The target is a DUF1659 domain-containing protein from Vagococcus.

Target sequence: MQPTFEEKKVQLVYDNLAGEKIQKQAISQLTEEASHEDIVSFAKIIGGLATAEEPLNHILIVESTRHTL

Starting antibody Fv, numbered sequentially along each chain: VH: EVQLEQSGAELMKPGASVKISCKATGYDSTDYPLEWIKQRPGHSLEWIGEILQGNGYTYYNEKVKGKVTFTADASSNTAYMQLSSLTSEDSAVYYCARTEGRKAYWGQGTTLTVSS VL: DIELTQSPATLSVTPGDSVSLSCRASQSVSFYLHWYQQKSHESPRLLIKYSSHLLSGIPSRFSGSGSGTDFTLSINSVETEDFGVYFCQQVYDLPHTFGGGTKLDIK

The predicted pose of the binder on its target:
Amino acid sequence: MQPTFEEKKVQLVYDNLAGEKIQKQAISQLTEEASHEDIVSFAKIIGGLATAEEPLNHILIVESTRHTL
Amino acid sequence: EVQLEQSGAELMKPGASVKISCKATGYDSTDYPLEWIKQRPGHSLEWIGEILQGNGYTYYNEKVKGKVTFTADASSNTAYMQLSSLTSEDSAVYYCARTEGRKAYWGQGTTLTVSS
Amino acid sequence: DIELTQSPATLSVTPGDSVSLSCRASQSVSFYLHWYQQKSHESPRLLIKYSSHLLSGIPSRFSGSGSGTDFTLSINSVETEDFGVYFCQQVYDLPHTFGGGTKLDIK
């Protein structure tokens, strides 16, 4: 059974020092060629641009693959 | 109010394994990582790794690769850290911690003593 | 791994003095730097997140500043309850790392 690439996205999860609700941002439709290293480098750029009130806490890299049965 | 309650002190022999628990009470938020920190007597704090309890994602410091395993039980709001193949270098106080916004929660620490 | 160097290793002061503790990172961590206080036989206590944000319940005499590689924790008019060890932590890159600590002692 061979898995096939379906989707790659990154979820940016922010801390929220001004309020109580966690803030999330999704960037979807990443290409299969987007390496984890490139996605992390991108996130660090975003994290450097974030305000200190809503800093980047972590990211989740989500890759979906299809398995036919 | 959230509290992190850790299991009690352990006295272990070299080569054994131990499992330290960290139970969250009050409010069950799993959107932020639960972190594990080691502190040997007279030393600084050492970050062991983290678990995102909502999806089971774990990250381990390379220095502890193969020694440490994180797990969690959602039904009891309890996270676990297992240390294997214990040596005297594993003697330390171990903390679990989580920060959220302007709040921080630290367990009281679990002292592990490994002696021959 | 990103190394954090704290200085001085020990700082002896009299209550009422104002002090600054230094933390220097081996590479830029932007503002992703936290400060902790640890008293003997206690868990660490988070004082400041992200260089300058005071946590709930922390006295306003504590403040933090800096970005990039150089960070400072300041205590305006030290009180007797402030003696202990202070650690910085970077949360910019995995693994997160701590500094070696600065011990604040009574003179």

Every structure and binding outcome here is predicted by computation, not measured.

## Variant 1

What is the verdict on light-chain F31T with Y50R? It is predicted to be detrimental. In the starting design, F31 in CDR-L1 rests against target A50, T51, A52 and P55. Y50 in CDR-L2 hydrogen-bonds to target D15 and contacts target L17 and P55. The variant cannot be placed reliably, so lost aromatic packing is only a possible cause.

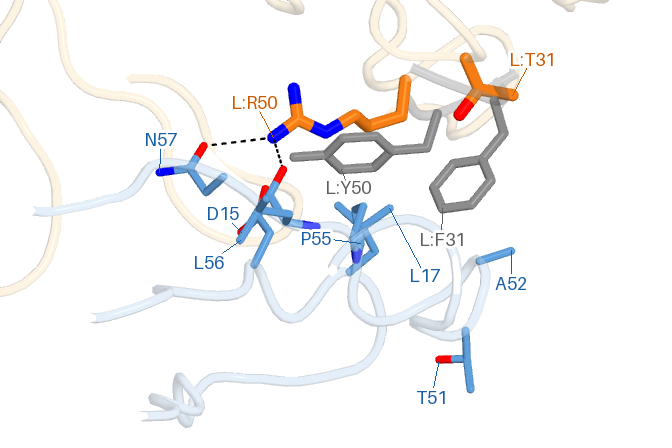
Light-chain F31T and Y50R near target D15, L17 and P55, with old side chains gray, new ones orange and target residues blue. In every panel, a dashed line is a polar contact in that particular model; only those that persist from model to model count as bonds in the text.

## Variant 2

In the model, do light-chain F31Y and Y50S tighten or loosen the complex? They loosen it. Tyrosine keeps a ring at position 31, whereas serine is probably too short to replace Y50 against target D15 and L17. That casts suspicion on Y50S, but the new contacts are uncertain and neither substitution is tested alone.

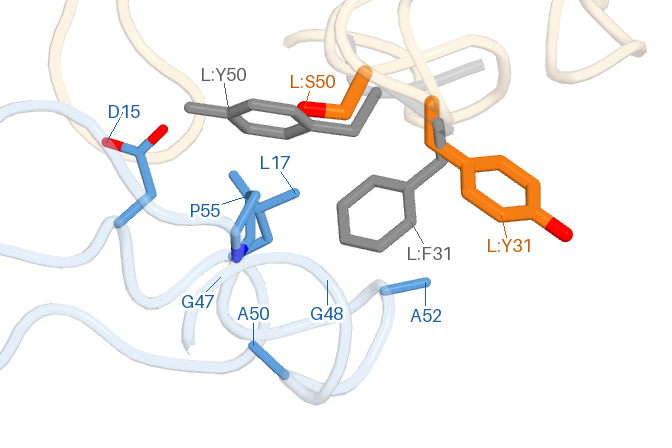
Light-chain F31Y and Y50S with target D15, L17, A50 and P55.

## Variant 3

Do heavy-chain D31E and light-chain Y32K strengthen binding? No, predicted binding gets weaker. D31 in CDR-H1 forms a salt bridge with target K24, and glutamate retains its charge. Y32 in CDR-L1 lies against target G47, P55 and L56, hydrogen-bonding to the backbones of G47 and L56. Flexible lysine may replace that ring poorly, though there is no dependable pose to check.

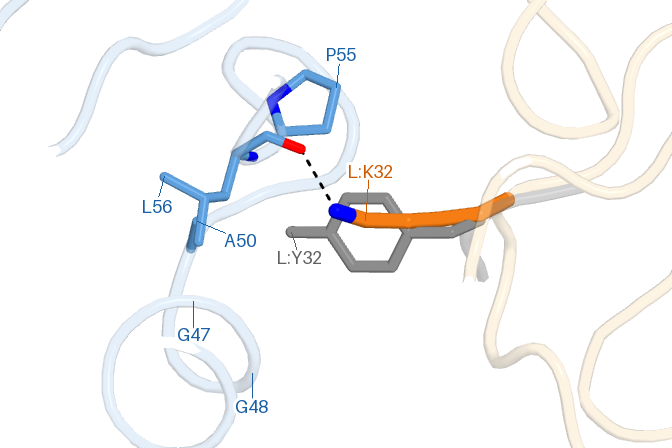
Light-chain Y32K with target G47, P55 and L56.

## Variant 4

What is the verdict on light-chain F31S with Y50I? The modelled effect is detrimental. Both rings beside target P55 disappear, and isoleucine, though hydrophobic, has no hydroxyl to offer target D15. Either change could matter, since the variant's placement is unresolved.

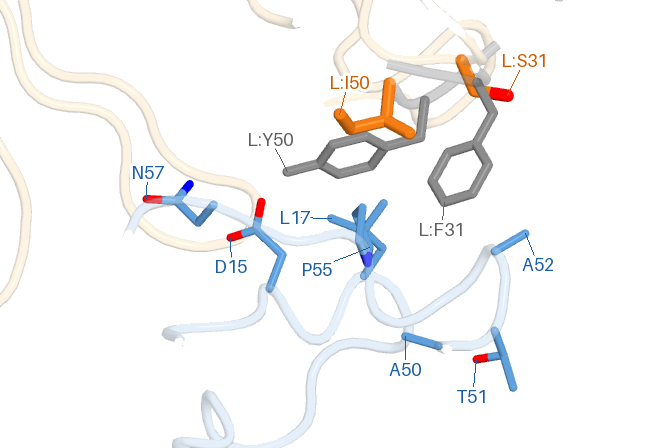
Light-chain F31S and Y50I with target D15, L17, A52 and P55.

## Variant 5

Do heavy-chain G101H and light-chain Y32L tighten or loosen the modelled complex? They loosen it. G101 in CDR-H3 hydrogen-bonds through its backbone to target D15, and histidine might alter that loop's shape. Leucine cannot reproduce the side-chain hydrogen bonds of light-chain Y32. Without a reliable structure, both explanations remain inferences.

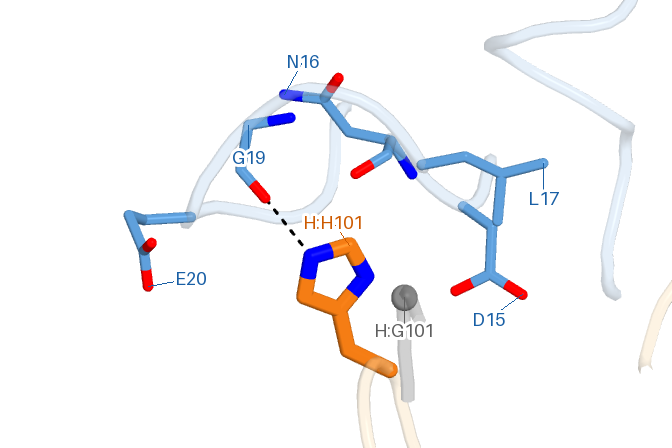
Heavy-chain G101H with target D15, N16 and E20.

## Variant 6

Do heavy-chain D31E and light-chain Y92Q strengthen binding? No, predicted binding stays about the same, and the starting design is kept. E31 preserves the contact with target I22 and the salt bridge to target K24. In CDR-L3, Q92 only grazes target K44, where tyrosine lies against it. Since D31E appears tolerated, light-chain Y32K becomes the likelier cause of the loss in variant 3.

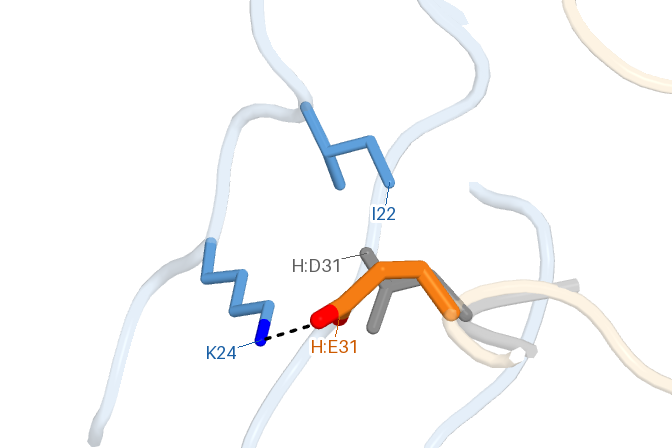
Heavy-chain D31E with target I22 and K24.

## Variant 7

What is the verdict on heavy-chain P33L with G101Y? It is computed to be detrimental. P33 in CDR-H1 only brushes target N57 and H58, so it has little contact to lose. Replacing proline and glycine may change the backbone preferences of both loops, but the model settles on no clear arrangement.

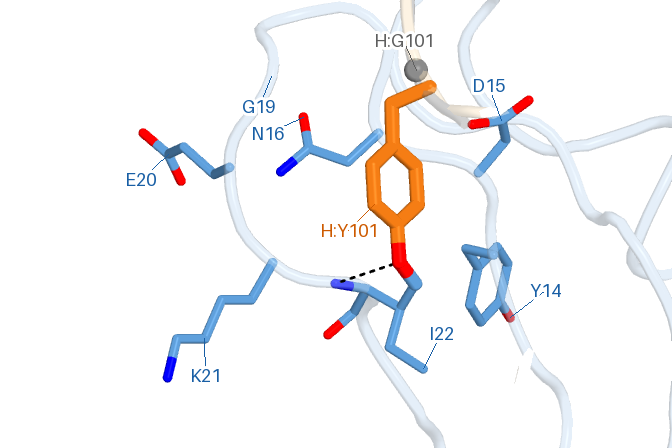
Heavy-chain G101Y with target D15, N16, E20 and I22.

## Variant 8

In the model, do light-chain F31R and Y50R tighten or loosen the complex? They loosen it greatly. Arginines replace the rings facing a largely nonpolar patch around target L17 and P55. Variant 1 shares Y50R and suffers less, suggesting that arginine suits position 31 less than threonine does, although neither pose is trustworthy.

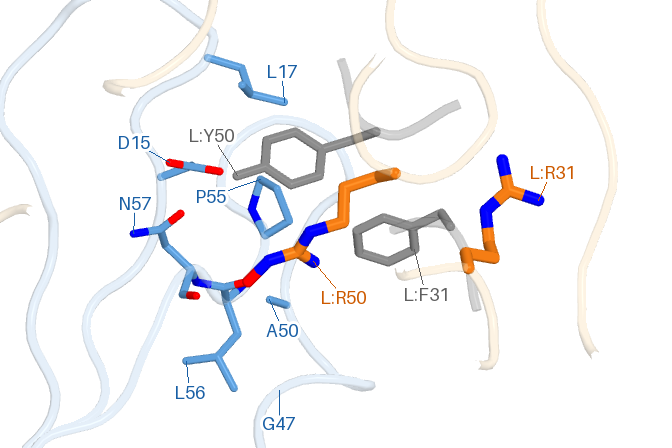
Light-chain F31R and Y50R with target D15, L17 and P55.

## Variant 9

Do light-chain S51A and H96K strengthen binding? No, it is predicted to stay about the same. Neither position 51 in CDR-L2 nor position 96 in CDR-L3 touches the target consistently, before or after, which probably explains the indifference. The starting design remains the best design so far.

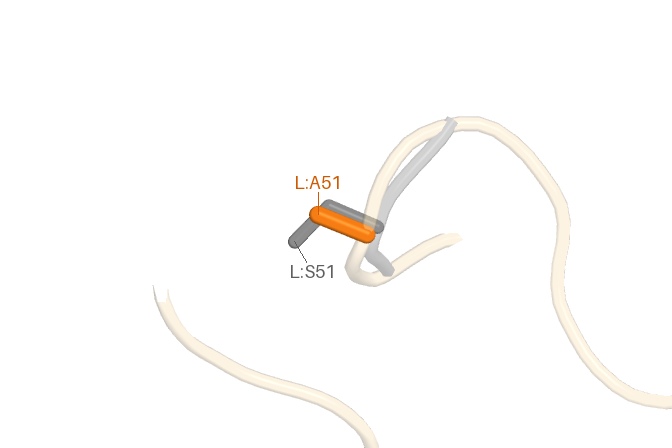
Light-chain S51A, with no target residue close enough to draw.

## Variant 10

What is the verdict on heavy-chain P33F with K103Y? It is predicted to be strongly beneficial, and both substitutions are carried forward. Where proline hardly reaches the target, F33 sits against target V13, H58 and L60, strand residues that offer a ring nonpolar and aromatic partners. In CDR-H3, K103 has no lasting contact and Y103 only skims target E20, so F33 is the likelier contributor, though it is not tested alone.

The pose also shifts. Heavy-chain E50 gains packing and a hydrogen bond with target H58, and heavy-chain Y32 trades contact with target D15 for a hydrogen bond to the backbone of target E20. Heavy-chain D31 loses its contacts with target I22 and K24.

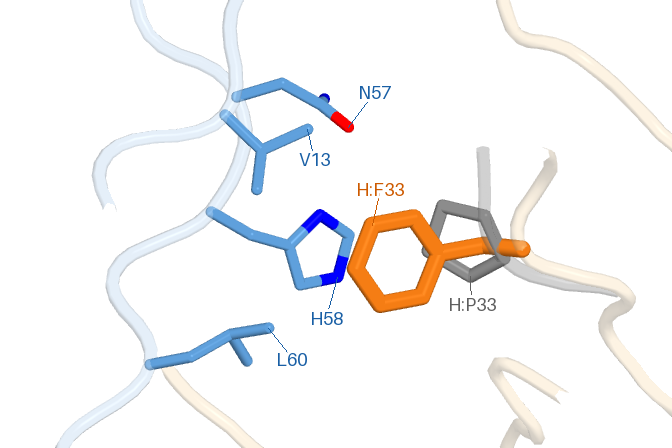
Heavy-chain P33F with target V13, H58 and L60, the old binder laid onto the new pose.

## Variant 11

Do heavy-chain G101P and R102S tighten or loosen the modelled complex? They loosen it greatly. In the best design so far, the G101 backbone bonds to target D15, while R102 makes backbone-to-backbone hydrogen bonds with target N16 and G19 and contacts target A18. Proline lacks an amide hydrogen and restricts the backbone, so it may disrupt this pairing, and serine offers less surface than arginine. The new contacts cannot be assigned reliably.

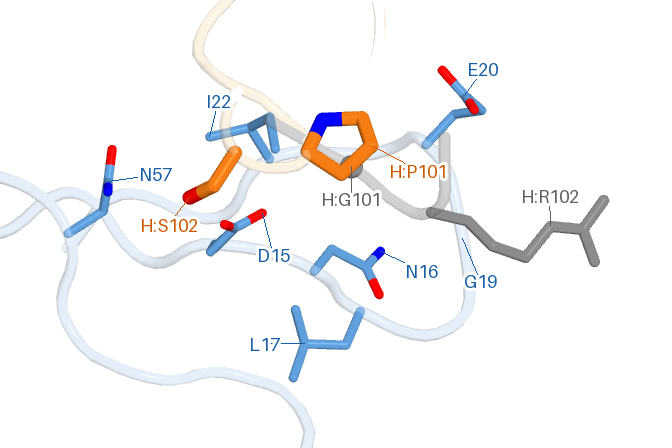
Heavy-chain G101P and R102S with target D15, N16 and G19, the variant laid onto the earlier design's pose.

## Variant 12

Do heavy-chain N55E and E100Q strengthen binding? Yes, predicted binding strengthens, and both join the best design so far. In CDR-H2, N55 makes only glancing contact with target Q11 and L60, whereas the longer E55 hydrogen-bonds to Q11. In CDR-H3, Q100 stays against target I22 and adds a hydrogen bond to target N57, perhaps because its amide can donate as well as accept. Either substitution, or both, may account for the gain.

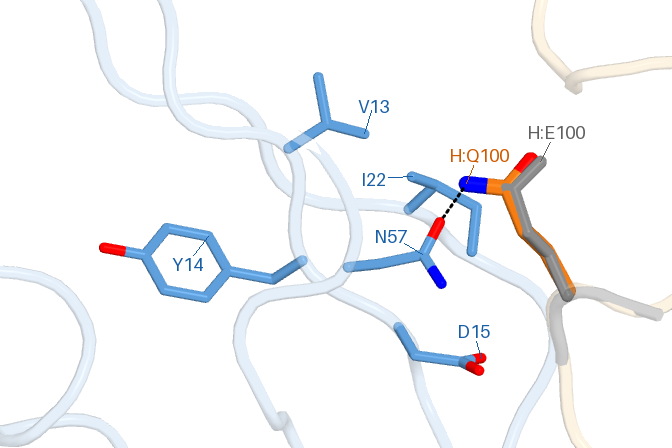
Heavy-chain E100Q with target D15, I22 and N57.

## Variant 13

What is the verdict on heavy-chain F33A with G101L? The modelled effect is strongly detrimental. Alanine gives up the packing against target V13, H58 and L60, and heavy-chain E50 and Y32 lose their hydrogen bonds to the target. L101 keeps the backbone bond to target D15 and adds contacts with target N16, E20, K21 and I22. These and other gains apparently cannot replace the ring, although leucine may carry its own cost.

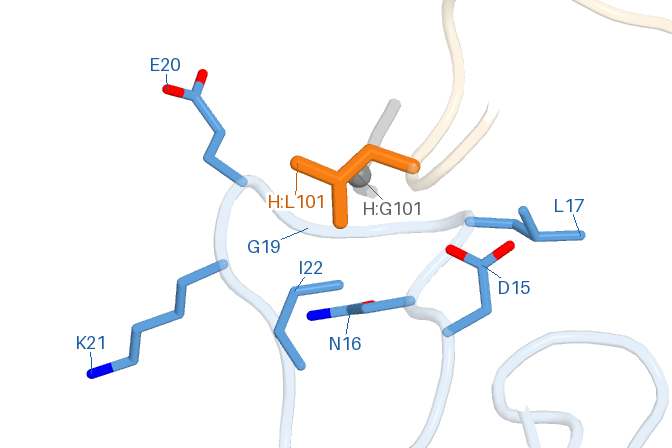
Heavy-chain G101L with target D15, N16, E20, K21 and I22.

## Variant 14

In the model, do heavy-chain F33V and light-chain H53W tighten or loosen the complex? They loosen it. In CDR-L2, W53 keeps the contact with target L17 and adds target E53. However, V33 scarcely reaches target H58, heavy-chain E50 lets go of that histidine, and heavy-chain Q100 leaves target I22. A small hydrophobic side chain seems insufficient at position 33.

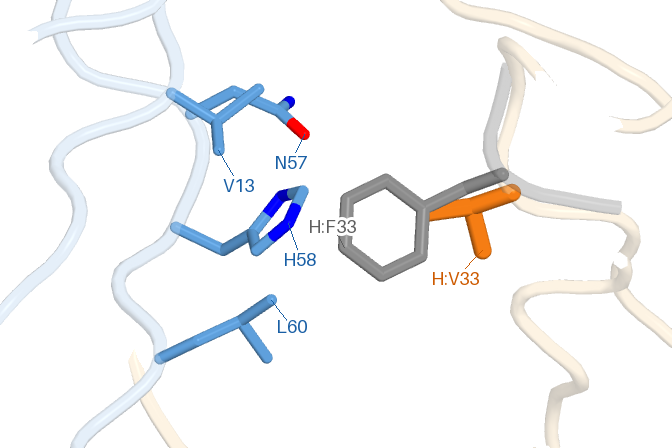
Heavy-chain F33V with target V13, H58 and L60.

## Variant 15

Do heavy-chain F33Q and light-chain Y92W strengthen binding? No, predicted binding gets weaker. Q33 exchanges the ring's broad packing for a hydrogen bond to target H58, while W92 still touches target K44 but no longer hydrogen-bonds to it. Despite new packing elsewhere, the bonds from heavy-chain E50 to target H58 and from light-chain Y50 to target N57 also disappear. Both substitutions may contribute.

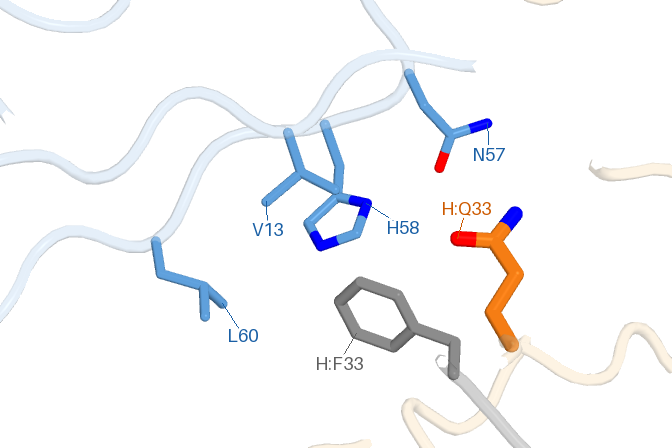
Heavy-chain F33Q with target V13, N57, H58 and L60.

## What the target wants

The best design overall is variant 12, carrying heavy-chain P33F, N55E, E100Q and K103Y: VH: EVQLEQSGAELMKPGASVKISCKATGYDSTDYFLEWIKQRPGHSLEWIGEILQGEGYTYYNEKVKGKVTFTADASSNTAYMQLSSLTSEDSAVYYCARTQGRYAYWGQGTTLTVSS VL: DIELTQSPATLSVTPGDSVSLSCRASQSVSFYLHWYQQKSHESPRLLIKYSSHLLSGIPSRFSGSGSGTDFTLSINSVETEDFGVYFCQQVYDLPHTFGGGTKLDIK

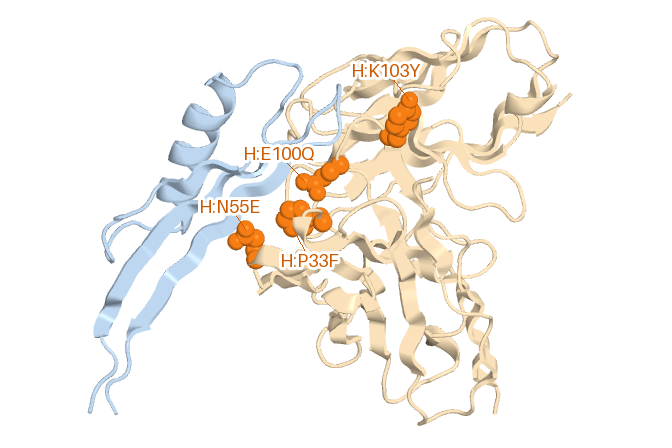
The final complex, with the target pale blue, the binder pale orange and side chains that differ from the start as orange spheres.

This design is predicted to bind far better than the start, with moderate confidence in its interface.

On the heavy chain, the predictions favor an aromatic ring at position 33 against target V13, H58 and L60, with E50 bonding to H58. They favor polar side chains that reach hydrogen-bond partners, as E55 does with target Q11 and Q100 with target N57. They also favor keeping G101 and R102, whose backbones meet the target loop from D15 to G19.

On the light chain, they favor retaining the rings of F31, Y32 and Y50 around target L17, P55 and L56. Light-chain Y50 and framework K49 give target D15 a hydrogen bond and a salt bridge, while light-chain Y92 meets target K44.

The predictions argue against small or polar residues at heavy-chain 33, replacing heavy-chain G101, and trading the rings at light-chain 31, 32 and 50 for charged or smaller side chains. Because every substitution comes paired with another, these single-position preferences remain inferences.